# Fitting a minibinder to a phosphoribosyltransferase domain

The surface this binder covers is a patch of exposed hydrophobic side chains on the target's helices and strands, bordered by polar and positively charged groups. The target is a phosphoribosyltransferase domain-containing protein from Alphaproteobacteria, and the binder is a helical protein of 75 residues. Every structure and effect described here is computed, not measured.

Target sequence: MSKHHISWENIQEWSADIAHKIAADCPDINHMTLVAVSRGGLIPAQLIAYRLNIRDIRVMKLISYDSDNKRGETKDISTDRLFDGSDVYFIDDLADSGETVRYLRRRFPNARQCTLITKDCCAEQPDLSAVTLPGDAWIVFPWDVD

Starting binder: SWARALGASSPEEQFMLRIGIGIVAAFLGIDPDELERRAEESPNAERVFSLMARMISADDEEQDEIIRELRELLA

The binder's second helix lies across the target's Leu42, Gln46, Leu47 and Tyr50, while acidic residues on its third and fifth helices pair with the target's Arg55 and Lys61. All mutations are in the binder. Each mutant is built from, and compared with, the incumbent, meaning the best design so far.

## The face of the second helix

What happens if Phe27 goes to Met, Ser57 to Arg and Asp59 to Glu? The mutant is predicted to destabilize the complex greatly. Phe27 ordinarily rests on the target's Leu42 and Val59, while the other two only graze the target's Arg39 and, for Ser57, Val145. No reliable binding arrangement emerges, so explanations are guesses: flexible methionine may replace a flat ring poorly, and the new arginine may repel Arg39.

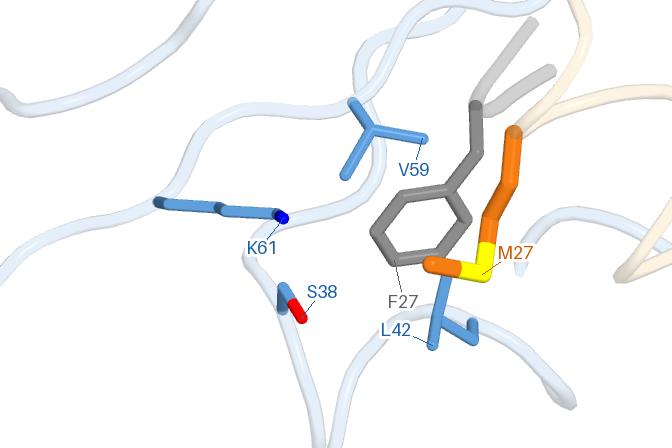
Phe27 to Met beside the target's Leu42 and Val59, with the old side chain gray, the new one orange and the target's residues blue. Throughout, dashed lines are the polar contacts of just the one model drawn; a bond that most other predictions lack is treated as absent in the text.

How does the binder fare with Phe15 to Val, Ile19 to Leu and Ala26 to Trp? A large destabilization is predicted. In the incumbent, Phe15 and Ile19 share the target's Leu47 and Tyr50, and Ala26 sits against its Ile57. The mutant cannot be placed with confidence; perhaps valine reaches too little and tryptophan takes too much room.

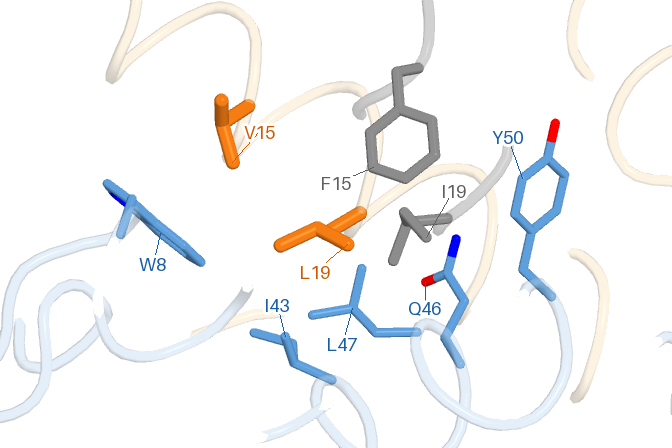
Ile19 to Leu and Phe15 to Val near the target's Gln46, Leu47 and Tyr50.

What about Arg18 to Gln together with Phe27 to Val? These are predicted to destabilize the complex severely. Arg18 makes a backbone hydrogen bond with the target's Tyr50, which glutamine could in principle keep. The mutant's position is uncertain, but valine seems too short to cover the target's Leu42 and Val59.

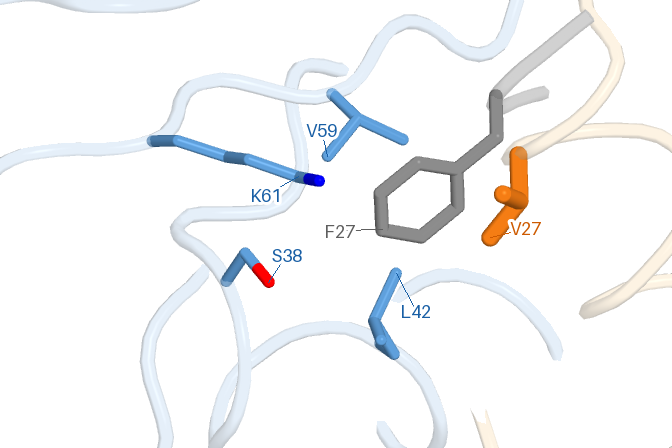
Phe27 to Val with the target's Ser38, Leu42, Val59 and Lys61.

What follows from Ile23 to Thr and Asp64 to Ser? The complex is predicted to be far less stable. Ile23 lies against the target's Leu42 and Gln46, and Asp64 forms a salt bridge with its Lys61. With no dependable structure for the mutant, either the hydroxyl in a greasy spot or the missing charge could be responsible.

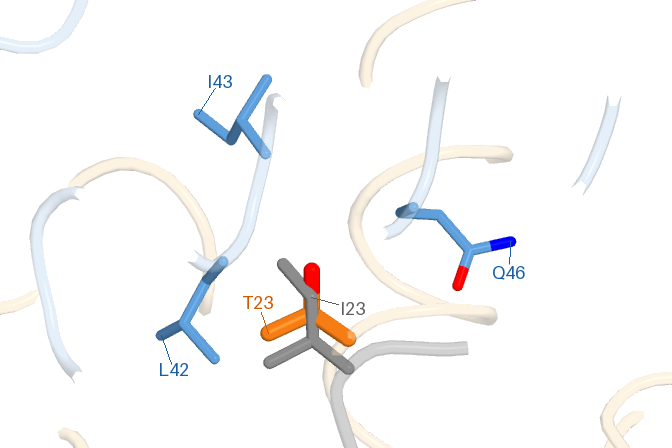
Ile23 to Thr among the target's Leu42, Ile43 and Gln46.

What do Phe15 to Leu and Ala53 to Gln do? They are predicted to stabilize the complex, and this mutant becomes the incumbent. Leu15 keeps the contact with the target's Leu47 and trades Tyr50 for Gln12. Elsewhere, the binder's Ile19 reaches the target's Ile43, and its Gln63 gains a hydrogen bond to Lys61. The smaller side chain may let the helix settle closer. Position 53 has no lasting target contact before or after, though an indirect contribution is possible.

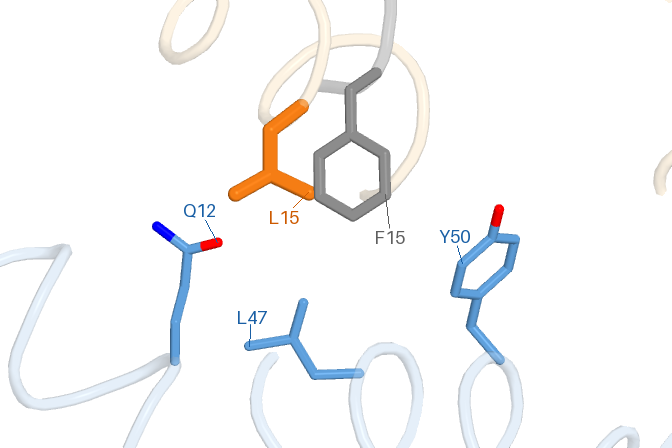
Phe15 to Leu near the target's Gln12, Leu47 and Tyr50.

## The center and its polar rim

How do Arg18 to Leu and Ile23 to His compare? The prediction is a sharp destabilization. Arg18 now leans on the target's Tyr50, while Ile23 still meets Leu42 and Gln46. The mutant finds no convincing placement. Histidine's polar ring plausibly suits the surface of Leu42 poorly, although the lost arginine may matter too.

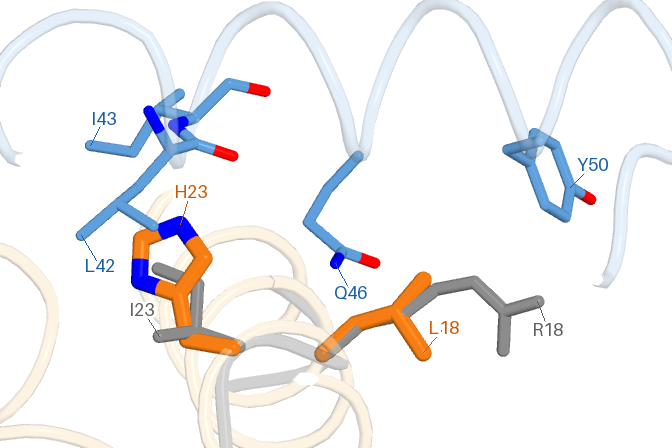
Ile23 to His and Arg18 to Leu, laid onto the earlier design's pose, with the target's Leu42, Gln46 and Tyr50.

What comes of Arg18 to Ala with Ala58 to Arg? This pair is predicted to destabilize the complex heavily. Alanine lacks the long chain that Arg18 lays against the target's Tyr50. Ala58, in a loop, makes a backbone hydrogen bond with the target's Arg39, so an arginine here could bring like charges together. Neither idea can be checked, since the mutant's placement is unreliable.

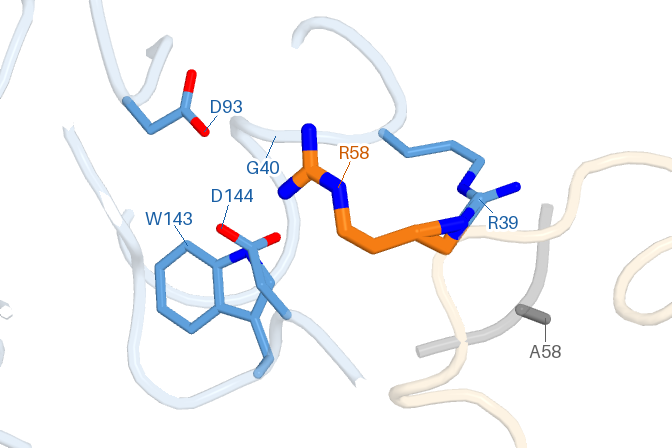
Ala58 to Arg near the target's Arg39, Asp93, Trp143 and Asp144.

Suppose Ile19 goes to Val, Ile23 to Val and Phe27 to Ile: what then? Predicted stability falls steeply, and the binder shifts. Val19 meets the target's Leu42 in place of Leu47, Val23 keeps only Leu42, and Ile27 has no steady partner. The backbone hydrogen bond from the binder's Gly22 to the target's Gln46 disappears, and Asp60 replaces Asp64 in the salt bridge to Lys61. Shrinking three neighbors on one helix face probably leaves too little bulk to hold the original position.

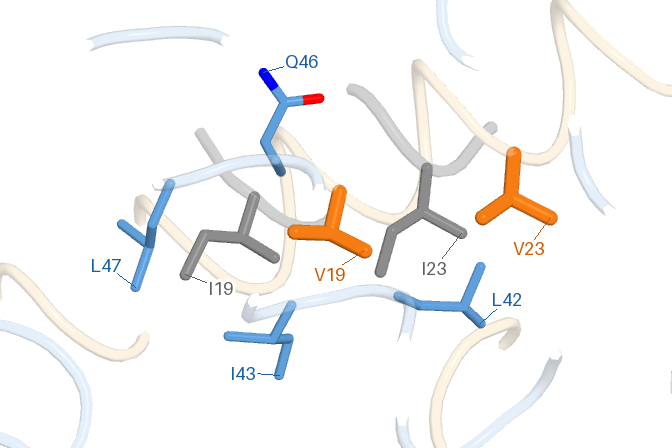
Ile19 to Val and Ile23 to Val against the target's Leu42, Ile43, Gln46 and Leu47.

What is the effect of Ile23 to Val, Asp60 to Asn and Gln63 to Ser? A much less stable complex is predicted. In the incumbent, Gln63 hydrogen bonds to the target's Ser38 and Lys61, which Asp60 only brushes. No trustworthy arrangement is found for the mutant, but serine may be too short for those bonds, and valine offers the target's Leu42 and Gln46 less surface.

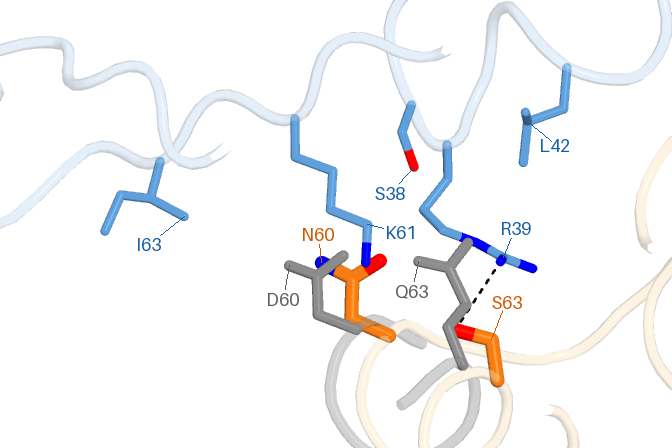
Gln63 to Ser and Asp60 to Asn near the target's Ser38, Arg39 and Lys61.

## Where the second and fourth helices meet the target

How does the complex respond to Arg18 to Lys, Phe27 to Tyr and Ile56 to Phe? It is predicted to be strongly destabilized. The original residues touch the target's Tyr50, its Leu42 and Val59, and its Ile43, respectively. Each swap keeps much of the old chemistry, yet the mutant cannot be positioned reliably, and the contacts do not reveal why.

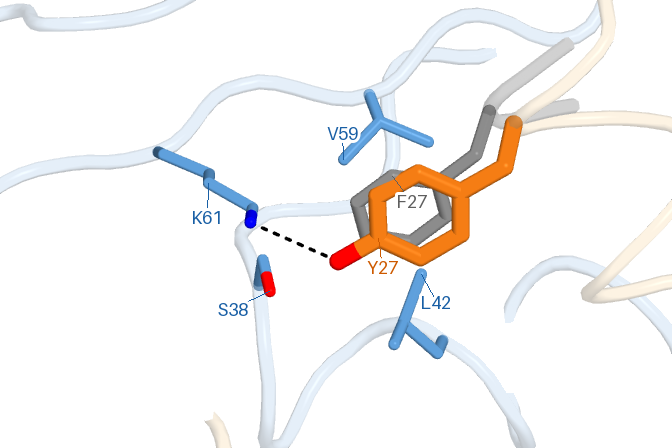
Phe27 to Tyr beside the target's Ser38, Leu42, Val59 and Lys61.

What if Ala5 goes to Ser, Leu15 to Phe and Phe27 to Leu? Together they are predicted to destabilize the complex substantially. Position 5 stays clear of the target. Phe15 keeps the target's Leu47 and exchanges Gln12 for Trp8, while Leu27 holds Val59 but loses Leu42. New contacts from the binder's Pro32 to Arg55 and Ile56 to Trp8 apparently do not compensate. The result fits a preference for leucine at 15, a ring at 27, or both.

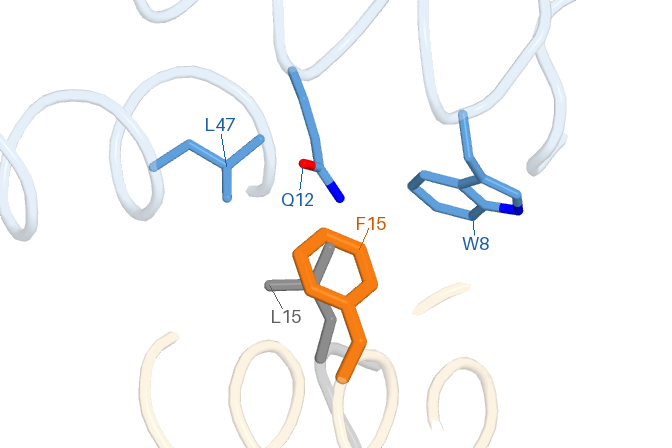
Leu15 to Phe with the target's Trp8, Gln12 and Leu47.

Where do Ile19 to Val, Gly20 to Tyr and Ile56 to Pro lead? They are predicted to stabilize the complex greatly, making this mutant the incumbent. Val19 retains the target's Ile43, Gln46 and Leu47, and Pro56 adds Trp143 to the existing contact with Ile43. Tyr20, like the glycine before it, has no steady target contact, so it may act within the binder.

The binder's Ile23 also gains Ile43, its Ser57 forms a backbone hydrogen bond with Arg39, and its Leu15 moves from Gln12 to Tyr50, although Gln63 loses its bond to Lys61. A snugger fit around the target's Ile43 is a reasonable reading, but no one mutation can take the credit. Val19 also appears in the shifted mutant above, so its value may depend on its neighbors.

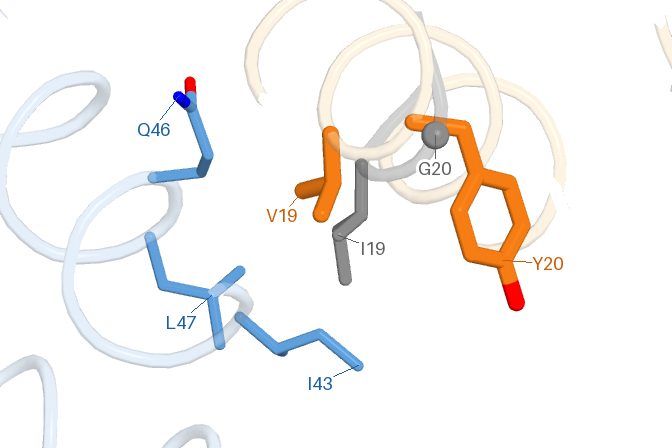
Ile19 to Val and Gly20 to Tyr near the target's Ile43, Gln46 and Leu47.

## The loops and charged edges

What results from Ile23 to Leu, Asp31 to Asn and Ala58 to Asn? The predicted destabilization is large. Ile23 now fits among the target's Leu42, Ile43 and Gln46, Asp31 pairs with its Arg55, and Ala58 only skims its Arg39. The mutant has no dependable placement; leucine's different branching and the loss of the aspartate's charge are both candidates.

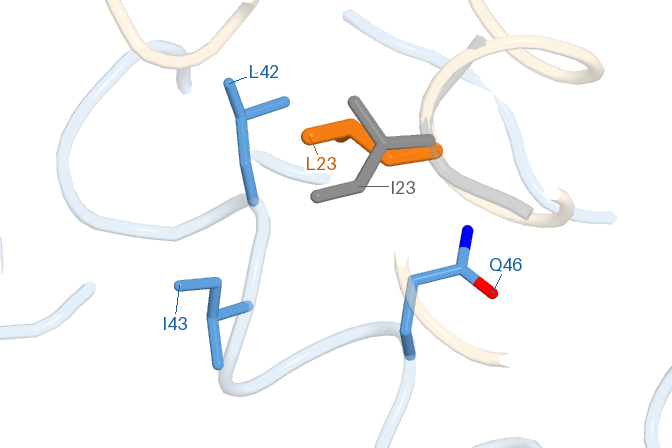
Ile23 to Leu, laid onto the earlier design's pose, among the target's Leu42, Ile43 and Gln46.

And what of Asp31 to Ser with Ala58 to Ser? These are predicted to leave the complex far less stable. Ser58 makes a backbone hydrogen bond with the target's Arg39, but Ser31 lets go of Arg55. The binder's Gly22 and Ile23 also lose the target's Gln46, while Ala26 gains Ile57 and Phe27 gains Lys61. The salt bridge may therefore help keep the second helix seated.

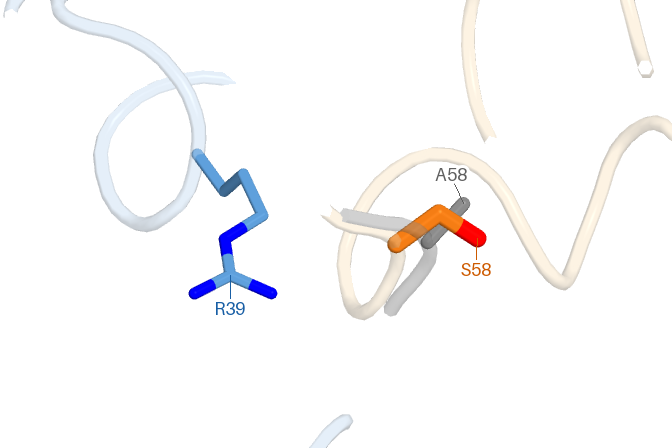
Ala58 to Ser beside the target's Arg39.

How do Phe27 to Arg, Asp60 to Gln and Asp64 to Gly play out? They are predicted to destabilize the complex profoundly. Both aspartates engage the target's Lys61 in the incumbent, Asp60 through a backbone hydrogen bond and Asp64 through a salt bridge. The mutant's placement is unresolved, but removing two acids near a lysine while putting a positive charge against the target's Leu42 and Val59 is likely unfavorable.

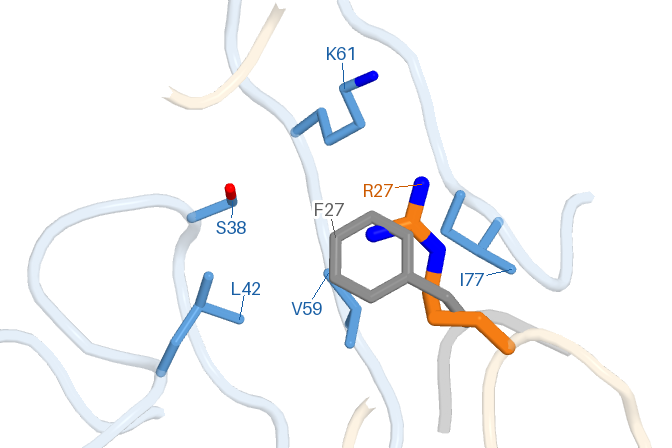
Phe27 to Arg, laid onto the earlier design's pose, near the target's Leu42, Val59 and Lys61.

## Beside the target's Ser38 and Lys61

What happens with Phe27 to Tyr and Asp33 to Ala? Predicted stability drops sharply. Tyr27 keeps the target's Leu42 and Val59, touches Lys61 and hydrogen bonds to Ser38. However, the binder's Gln63 loses its own bond to Ser38, Asp60 no longer rests against Lys61, and Ala33 gives up the salt bridge with Arg55. The new hydrogen bond may merely displace an old one.

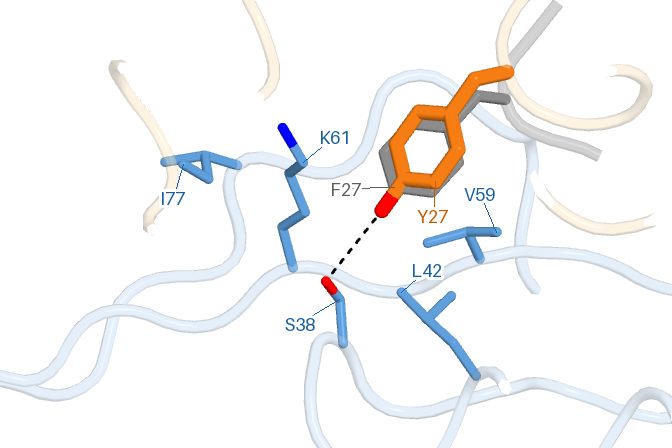
Phe27 to Tyr among the target's Ser38, Leu42, Val59 and Lys61.

How about Ile23 to Leu with Asp60 to Glu? The complex is predicted to be severely destabilized. Both mutations preserve chemical class but alter shape, one against the target's Leu42, Ile43 and Gln46, the other against its Lys61. As in the other Leu23 mutant, no reliable arrangement appears, which casts suspicion on leucine without clearing glutamate.

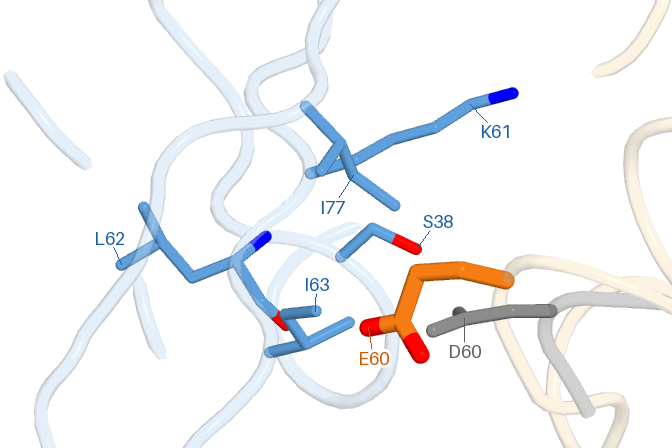
Asp60 to Glu near the target's Ser38, Lys61 and Ile63.

What do Ile23 to Val and Phe27 to Tyr do together? They are predicted to destabilize the complex greatly. Val23 keeps the target's Leu42 but loses Ile43 and Gln46, and the binder's Gly22 loses its bond to Gln46. Tyr27 again bonds to the target's Ser38 while Gln63 lets go, supporting the idea that they compete. Gains at the binder's Arg18 and Ala26 seem insufficient to offset this.

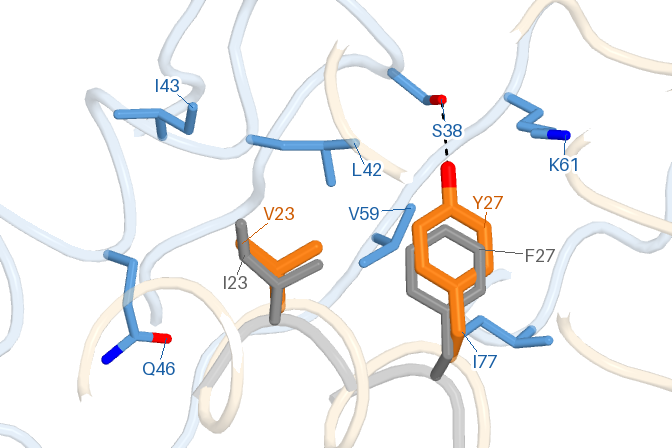
Phe27 to Tyr and Ile23 to Val with the target's Ser38, Leu42, Ile43, Gln46 and Val59.

## The whole interface

The best design carries Phe15 to Leu, Ile19 to Val, Gly20 to Tyr, Ala53 to Gln and Ile56 to Pro. Its interface is modelled with confidence, and its complex is predicted to be far more stable than the starting one.

Its sequence: SWARALGASSPEEQLMLRVYIGIVAAFLGIDPDELERRAEESPNAERVFSLMQRMPSADDEEQDEIIRELRELLA

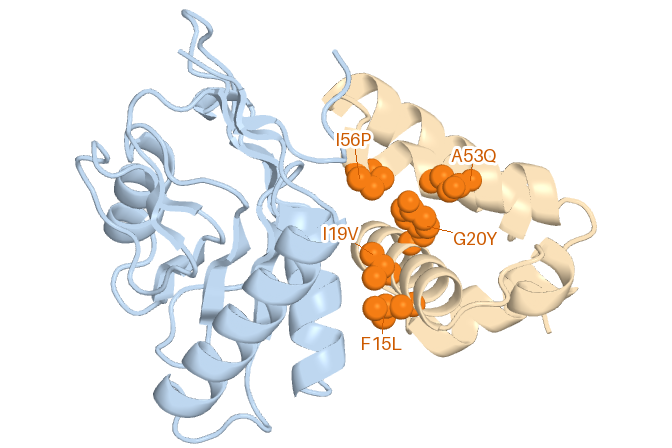
The whole final complex, with the target pale blue, the binder pale orange and side chains that differ from the start as orange spheres.

Because mutations always come in groups, preferences at single positions are inferences. The predictions favor a closely fitted hydrophobic stripe on the binder: Leu15 on the target's Leu47 and Tyr50, Met16 on Trp8 and Ile43, Val19 and Ile23 around Ile43 and Gln46, and Phe27 on Leu42 and Val59. Compact Pro56 meets the target's Ile43 and Trp143, the long chain of Arg18 lies on its Tyr50, and Gly22 bonds through the backbone to its Gln46.

At the rim, they favor acids facing the target's bases, with Asp31 and Asp33 at Arg55 and Asp60 and Asp64 at Lys61, along with Gln63 reaching Ser38 and the backbone of Ser57 bonding to Arg39. They argue against removing those acids, adding arginine near the target's Arg39, or replacing the binder's Ile23 or Phe27, where every mutant with a substitution, even a close chemical relative, is predicted to be far less stable.